# Editing a nanobody against an Hpt domain-containing protein

A phenylalanine stands out from one helix of this target, an Hpt domain-containing protein from Roseobacteraceae. With a nearby methionine and leucines, it forms a greasy patch bordered by acidic and polar side chains. A script edited a nanobody aimed at this site, always working from the best design so far, called the parent. Every structure here came from a model, and every effect on binding was computed from those structures rather than measured.

Target sequence: MTKDIIDPTVFEELCAAMGEDFVRELAATFLDDAENMFAELKGSVKNQDADTYRRAAHSIKSNAQTFGAITLSEQARDIELSGEIDGAAVDVLRATFDQTATALTGLLNG

Starting nanobody: DVQLQASGGGSVQAGGSLRLSCVASQNIFDILAMGWYRQVPGSQRERVALISKEITSYAGSVEGRFTISRDNAKNSIYLQMNNLKPEDSAVYYCRAFYGRSYWGQGTQVTVSS

Modelled complex:
């Protein structure tokens, strides 16, 4: 796994701060909640709801930062800061999330 | 940035109870995780209890005696500390994980024999 998907230093520091078992549960919860986060984001595109669009992107960015998911966090930050509602950007973010989920699952099964 | 305000510390005799509170500056529903750490002079801060939604974790030395909880309506987490021991004396810190981590000001807990 590349550090652009999950930065192993950030992830290791998180495990040291929280304990591996808690990080495992936390990551599973994040991955389970992602469908709601993306439903909210896609709904904001459909409804042209700039406030919901920005807030949903901000939430994804902050969660990604906590786990060291660098690419996901950067894409979410760009959505948060763009000033335009862009459904194609949301589709790209979803693809990156799927890669992130695979990487997180791999780290936790290690 | 997340601002955290911890309170509820004090002095108590061994076997007593205290309840710590930590109020966050933003909606704690959006915060990934929060918890309590403690520090005695000359040592590093040690993890006491963590909470994320319904998931909790405790240090072995406090399990069964301490309970962490959250109240989303009050933007607060709590630490109920029962059957306190002199070894529990420390400065207690609230911590939130939201992108990076944020610390509150400490609240002193003193347990006398």
């Amino acid at each position: 796994m590349t550090k652009d998907i999950i930065d192993p230093t950030v992830f290791e520091e998180l495990c040291a701060a929280m304990g591996e078992d808690f990080v495992r549960e936390l990551a599973a919860t994040f991955l389970d909640d992602a469908e709601n986060m993306f439903a909210e984001l896609k709904g904001s595109v459909k409804n042209q709801d700039a406030d919901t669009y920005r807030r949903a992107a901000h939430s994804i960015k902050s969660n990604a930062q906590t786990f060291g998911a660098i690419t996901l966090s950067e894409q979410a930050r760009d959505i948060e800061l763009s000033g335009e509602i862009d459904g194609a950007a949301v589709d790209v973010l979803r693809a990156t999330f799927d890669q992130t989920a695979t990487a997180l699952t791999g780290l936790l099964n290690g | 940035d997340v601002q955290l305000q911890a309170s509820g510390g004090g002095s108590v005799q061994a076997g007593g109870s205290l309840r710590l509170s930590c109020v966050a500056s933003q909606n704690i529903f959006d915060i990934l995780a929060m918890g309590w750490y403690r520090q005695v002079p000359g040592s590093q801060r040690e993890r006491v209890a963590l909470i994320s939604k319904e998931i909790t974790s405790y240090a072995g030395s406090v399990e069964g005696r301490f309970t962490i909880s959250r109240d989303n309506a009050k933007n607060s987490i709590y630490l109920q500390m029962n059957n306190l021991k002199p070894e529990d004396s420390a400065v207690y810190y609230c911590r939130a994980f939201y992108g990076r981590s944020y610390w509150g000001q400490g609240t002193q807990v003193t347990v006398s024999s």

Residues are numbered sequentially along each chain, not by an antibody scheme. At the start, the nanobody's A33, L50, I55 and S57 gathered around target F22, and its K53 formed a salt bridge with target D33. In CDR3, F97 lay against target L14, A17 and M18, while Y98 and G99 reached the helix bearing target S62.

## L32->K, I51->D, S52->L and G99->R

With L32->K, I51->D, S52->L and G99->R, the nanobody was predicted to bind far more weakly. In the parent, L32 rested on target L26, T66 and F67, I51 and S52 grazed target F22, and the G99 backbone hydrogen-bonded to target S62 and T66. The variant could not be placed reliably, so its contacts are unknown. New charges near a greasy surface may have been costly, but no single edit can be blamed.

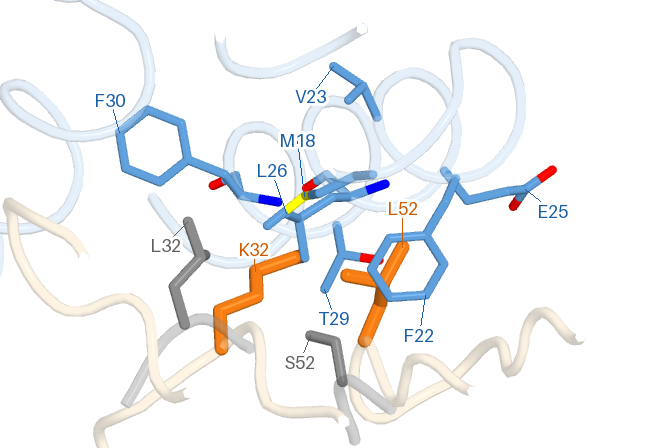
L32->K and S52->L, with the variant laid onto the parent's pose near target F22, L26 and F30; old side chains are gray, new ones orange and target residues blue. In every panel, a dashed line is a polar contact in that particular model; the description keeps to bonds found in a majority of the models.

## L50->F

The CDR2 edit L50->F was predicted to weaken binding. Phenylalanine touched target M18 and F22 just as leucine had, so the contacts alone do not explain the loss. A rigid ring may fit that space less comfortably.

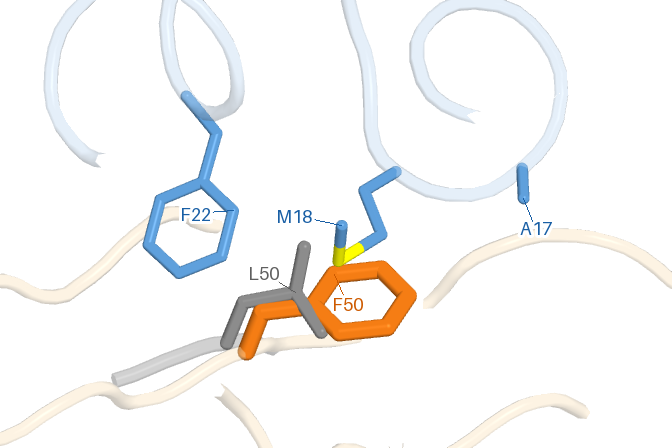
L50->F beside target A17, M18 and F22.

## A33->V, S52->A, S57->K and G99->R

The design combining A33->V, S52->A, S57->K and G99->R was also predicted to bind more weakly. V33 met target M18 in place of F22 and L26, which A52 now leaned on, and K57 stayed against F22. R99 only brushed target V10 and Q65, without glycine's backbone hydrogen bonds, and neighboring Y98 lost its bond to target H58. Those losses may have mattered, though the edits were not separated.

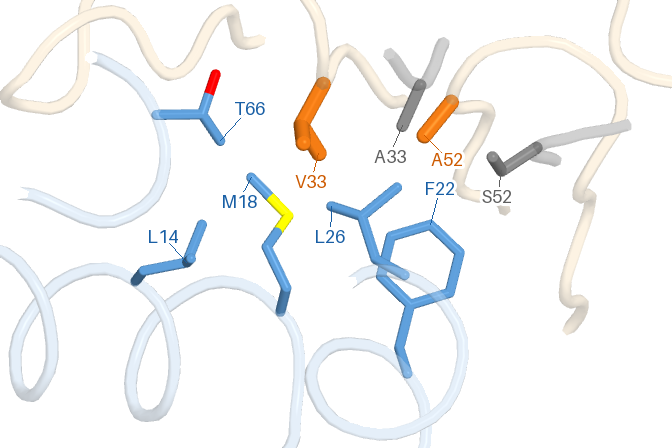
A33->V and S52->A among target M18, F22 and L26.

## R95->H

R95->H, at the base of CDR3, was predicted to bind more tightly and became the parent. Arginine had scarcely reached target A17, and histidine made similarly faint contact with A17 and M18. The clearer changes lay elsewhere: the nanobody's D30 gained a hydrogen bond to target H58 and its A33 settled on target M18, while L32 and F97 shed some packing. The shorter side chain may have helped indirectly, by letting the loops reseat.

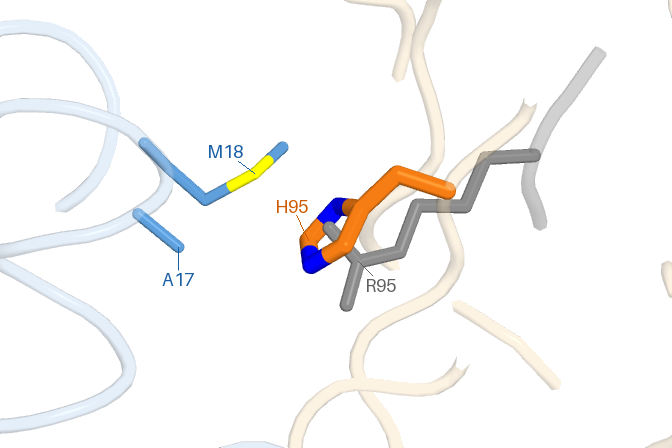
R95->H near target A17 and M18.

## L32->R, S52->G, I55->N and S57->R

Tighter binding was predicted for L32->R, S52->G, I55->N and S57->R together, and all were carried forward. In CDR1, L32 had lain against target N63, T66 and F67. Arginine instead ran along target L26 and F30, hydrogen-bonded to target T29 and N63, and formed a salt bridge with target D33.

In CDR2, G52 largely gave up serine's packing on target F22 and L26. N55 and R57 both stayed on F22 while engaging target E25, through a hydrogen bond and a salt bridge respectively. Pairing with the acids around the greasy patch plausibly helped, but the credit belongs to the whole set.

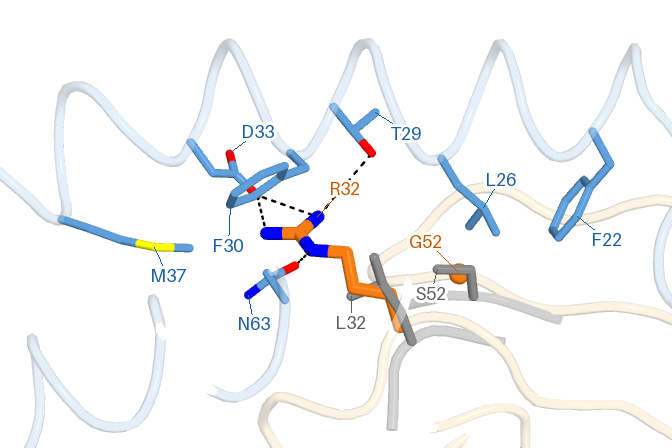
L32->R and S52->G with target F22, L26, T29, F30, D33 and N63.

## F97->I

F97->I was predicted to bind much more weakly than the new parent. The phenylalanine in CDR3 had spanned target V10, E13, L14 and T66, whereas isoleucine reached only L14. Both are hydrophobic, so the loss probably reflects shape: a short, branched side chain cannot cover the same area as a flat ring.

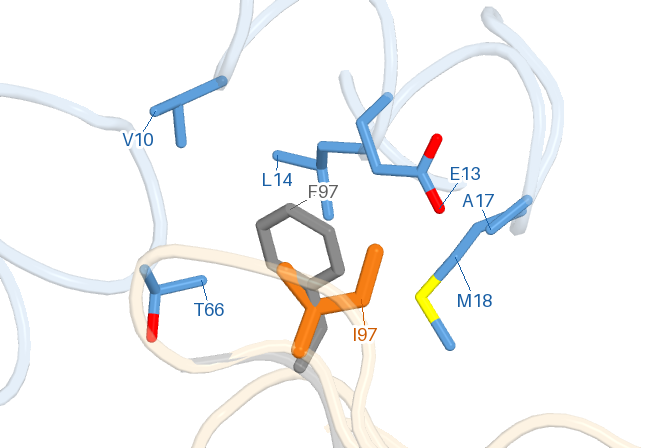
F97->I among target V10, E13, L14 and T66.

## Y98->W

Next door, Y98->W was predicted to tighten binding, and it was kept. Tyrosine had hydrogen-bonded to target S62 and rested against S62 and Q65. Tryptophan preserved those interactions and added a hydrogen bond to the S62 backbone. Its broad ring, which carries an NH donor, seems well suited to this polar helix face. The nanobody's D30 also gained a backbone bond to target S62, although R32 lost its hydrogen bonds to target T29 and N63.

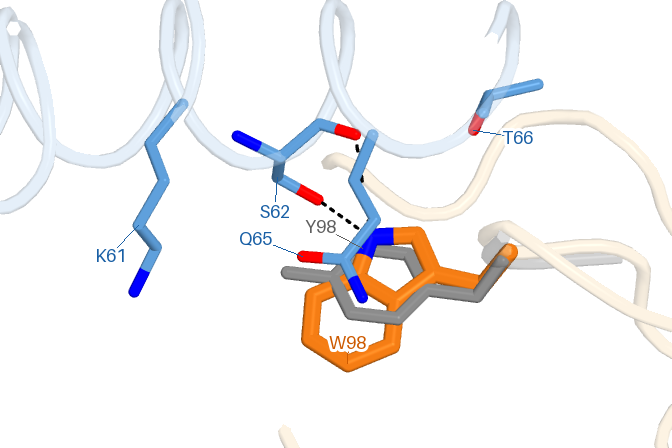
Y98->W against target S62 and Q65.

## G99->T

The model predicted weaker binding for G99->T. In the parent, the glycine backbone hydrogen-bonded directly to the backbone of target Q65. Threonine lost that bond and merely skimmed target V10, E13 and Q65, while W98 traded a hydrogen bond to target S62 for one to Q65. Adding a side chain may have disturbed how the loop sat against the helix.

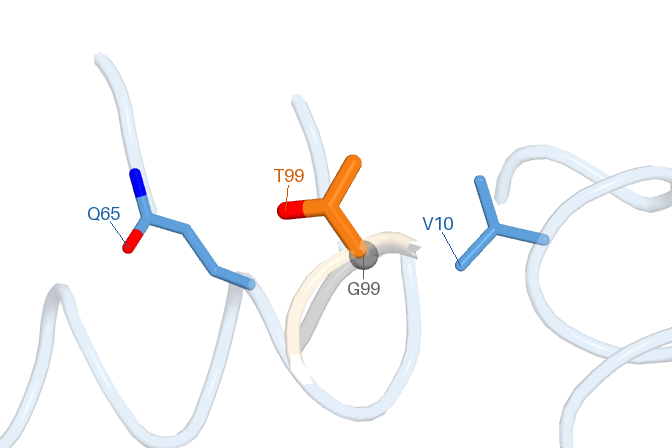
G99->T near target V10 and Q65.

## R57->P

R57->P left predicted binding about the same, and the parent was retained. Proline still touched target F22 but could not form arginine's salt bridge with target E25. That bridge therefore appeared dispensable, perhaps because exposed ion pairs compete with water, or because new packing between H95 and target M18 compensated.

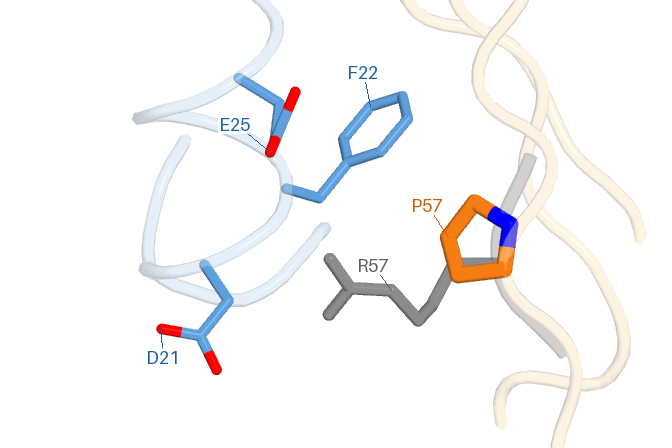
R57->P beside target D21, F22 and E25.

## L50->N

A design carrying L50->N was predicted to bind more weakly. Asparagine remained against target M18 and F22, but the framework residue R47 lost its hydrogen bond to the backbone of target A17, and the nanobody's D30 left target S59. An amide resembles leucine in size, yet is probably a poor partner for these nonpolar side chains.

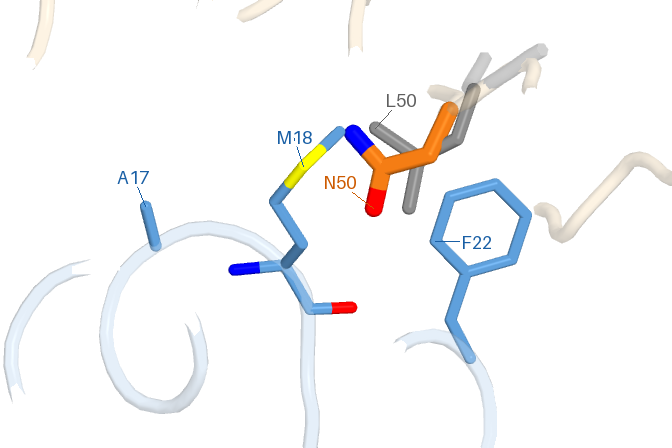
L50->N next to target A17, M18 and F22.

## L50->R

L50->R likewise lowered the predicted affinity. Arginine kept leucine's contacts with target M18 and F22 and even hydrogen-bonded to the M18 backbone, but D30 and W98 of the nanobody each lost a bond to target S62. Taken with phenylalanine and asparagine, this suggests that the spot favors leucine's particular mix of modest size and greasiness.

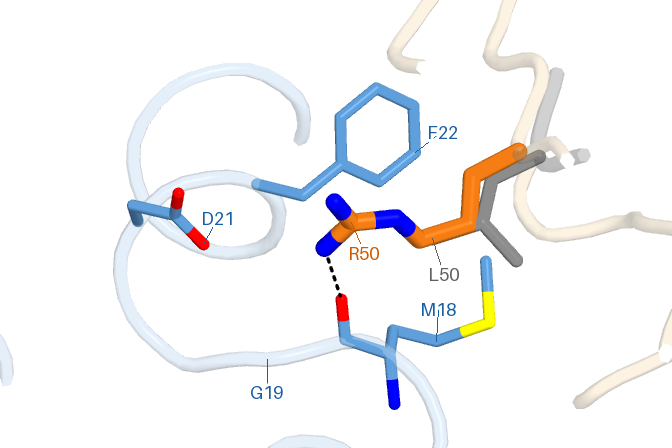
L50->R with target M18, G19, D21 and F22.

## F97->L

For F97->L, predicted binding was far weaker. Leucine kept target L14 and picked up M18 and T66, but abandoned V10 and E13. The nanobody's D30 came away from target S59 and S62, and new contacts made by R32 did not make up the difference. As with isoleucine, an aliphatic side chain seemed unable to replace the ring.

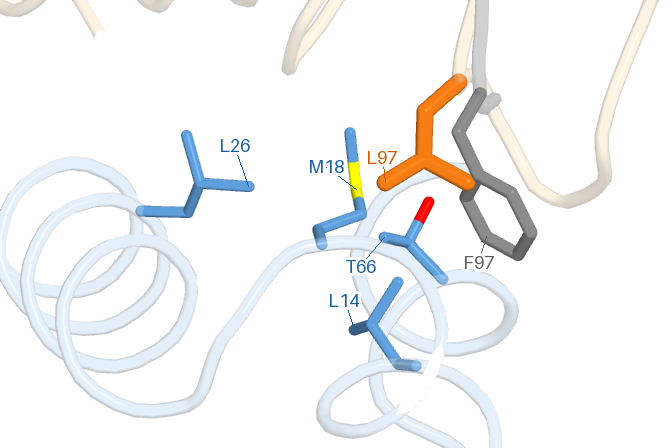
F97->L near target L14, M18 and T66, with the parent laid onto the new pose.

## F29->D, R32->L, N55->I and H95->R

Combining F29->D, R32->L, N55->I and H95->R gave a design predicted to bind more weakly. The nanobody's position 29 had no lasting contact before or after, and the other edits restored starting residues. L32 exchanged the salt bridge to target D33 for packing on target L26, F30, N63 and F67. I55 touched target F22 and E25 without asparagine's hydrogen bond, R57 lost its bridge to E25, and R95 again grazed target A17. The result agreed with the earlier gains without showing which edit mattered most.

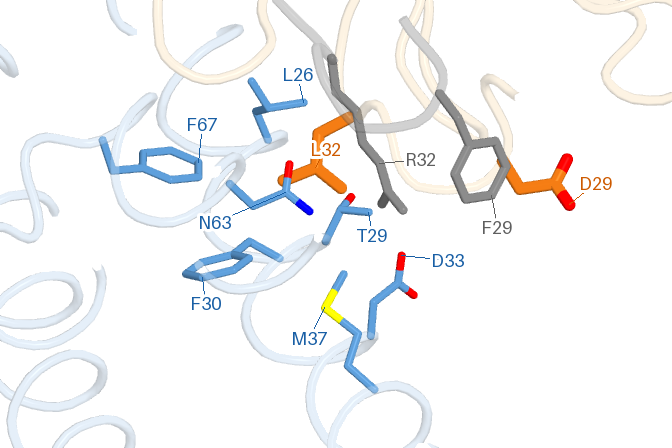
R32->L and F29->D, with target L26, F30, D33, N63 and F67.

## G99->S

G99->S was predicted to bind more weakly than the parent. Serine kept the backbone bond to target Q65 and added another hydrogen bond there, so losing that link cannot be the general explanation at this position. As with threonine, the nanobody's D30 shifted toward target H58 and lost its backbone bond to target S62. Even a small side chain may alter the seating that glycine allows.

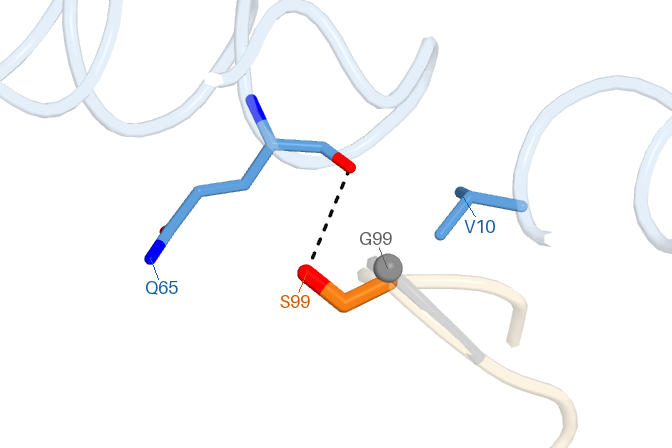
G99->S near target V10 and Q65.

## A33->L

A large drop in predicted affinity followed A33->L. The nanobody's alanine had sat on target M18, whereas leucine met target L26 and T66. Neighboring R32 lost its salt bridge to target D33, and the nanobody's D30 left target S59. The extra bulk probably displaced CDR1, even though its chemistry matched the greasy patch.

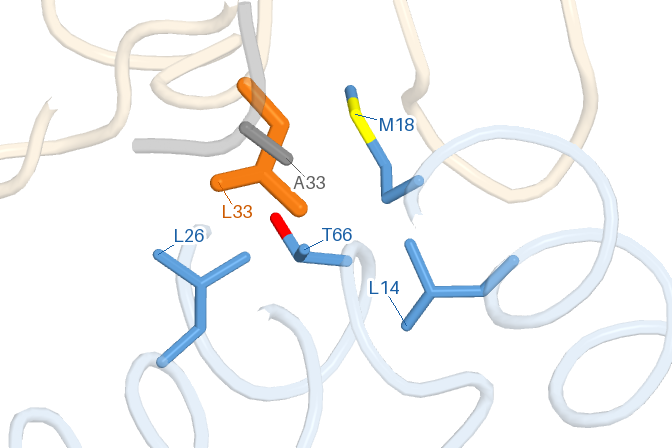
A33->L among target L14, M18, L26 and T66.

## F97->W

F97->W was predicted to weaken binding, though less severely than isoleucine or leucine had. Tryptophan retained target V10, E13 and L14, and added packing and a hydrogen bond at target T66. However, the nanobody's D30 slid from target S59 and S62 to H58. An aromatic ring seems valuable here, but the larger one may have nudged the interface out of place.

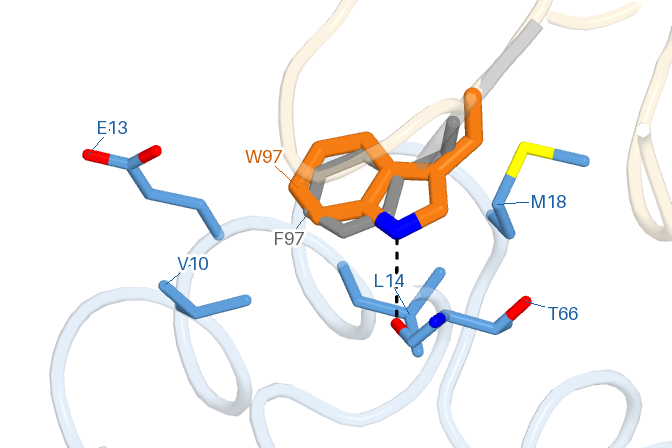
F97->W among target V10, E13, L14 and T66.

## M34->L

M34->L made essentially no difference to predicted binding and was not kept. Either side chain made only glancing contact with target M18. R32 regained hydrogen bonds to target T29 and N63 while K53 lost its packing on T29, with no evident net benefit.

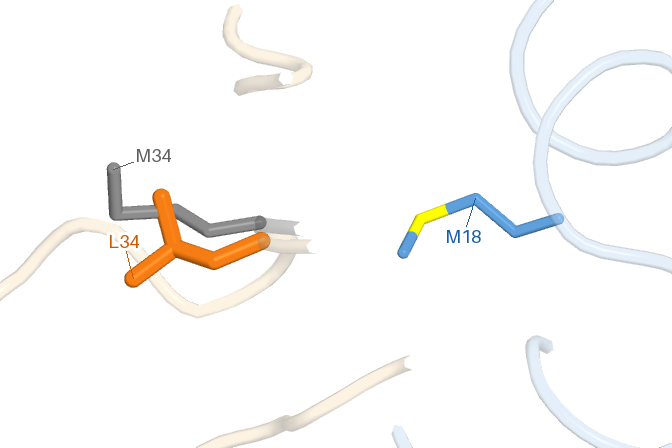
M34->L near target M18.

## R32->Y, L50->I, W98->G and G99->W

The design with R32->Y, L50->I, W98->G and G99->W was predicted to bind far more weakly. It yielded no trustworthy pose. The replaced residues had supplied a salt bridge to target D33, packing on target M18 and F22, and hydrogen bonds to target S62 and Q65. Disturbing all those regions at once could explain the loss, but individual effects cannot be assigned.

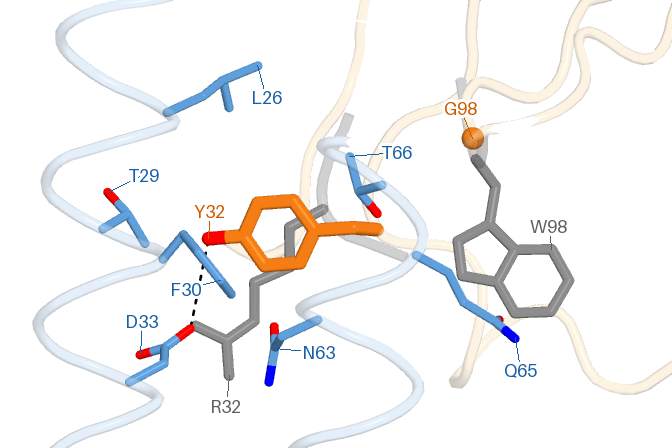
R32->Y and W98->G, with target L26, D33, N63 and Q65.

## What this target wants from a binder

The best design carried L32->R, S52->G, I55->N, S57->R, R95->H and Y98->W. It was predicted to bind far more tightly than the starting nanobody, with a confidently modelled interface.

Final nanobody: DVQLQASGGGSVQAGGSLRLSCVASQNIFDIRAMGWYRQVPGSQRERVALIGKENTRYAGSVEGRFTISRDNAKNSIYLQMNNLKPEDSAVYYCHAFWGRSYWGQGTQVTVSS

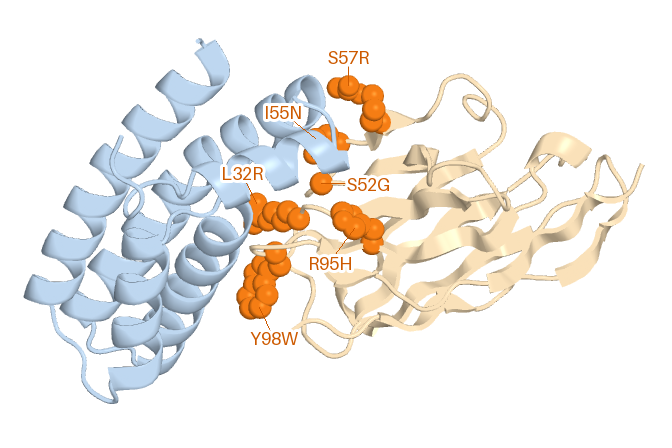
The whole final complex, with the target pale blue, the nanobody pale orange and the side chains that differ from the start as orange spheres.

The predictions favor a closely fitted nonpolar center: leucine at nanobody position 50 against target M18 and F22, a small alanine at 33 against M18, and phenylalanine at 97 across target V10, E13 and L14. Along the helix bearing target S62 and Q65, they favor tryptophan at 98 followed by glycine at 99, with histidine preferred to arginine at 95.

At the rim, they favor polar partners, with the nanobody's R32 and K53 facing target D33 and its N55 facing target E25. That evidence is less direct, since R32 and N55 were changed only in groups, K53 was never edited, and position 57 tolerated losing its charge.

The edits to avoid, by these predictions, add bulk at nanobody position 33, put a polar or aromatic residue at 50, remove or enlarge the ring at 97, or place a side chain at 99. An extra hydrogen bond was no guarantee of tighter predicted binding, particularly when the nanobody's D30 lost its hold on target S59 or S62.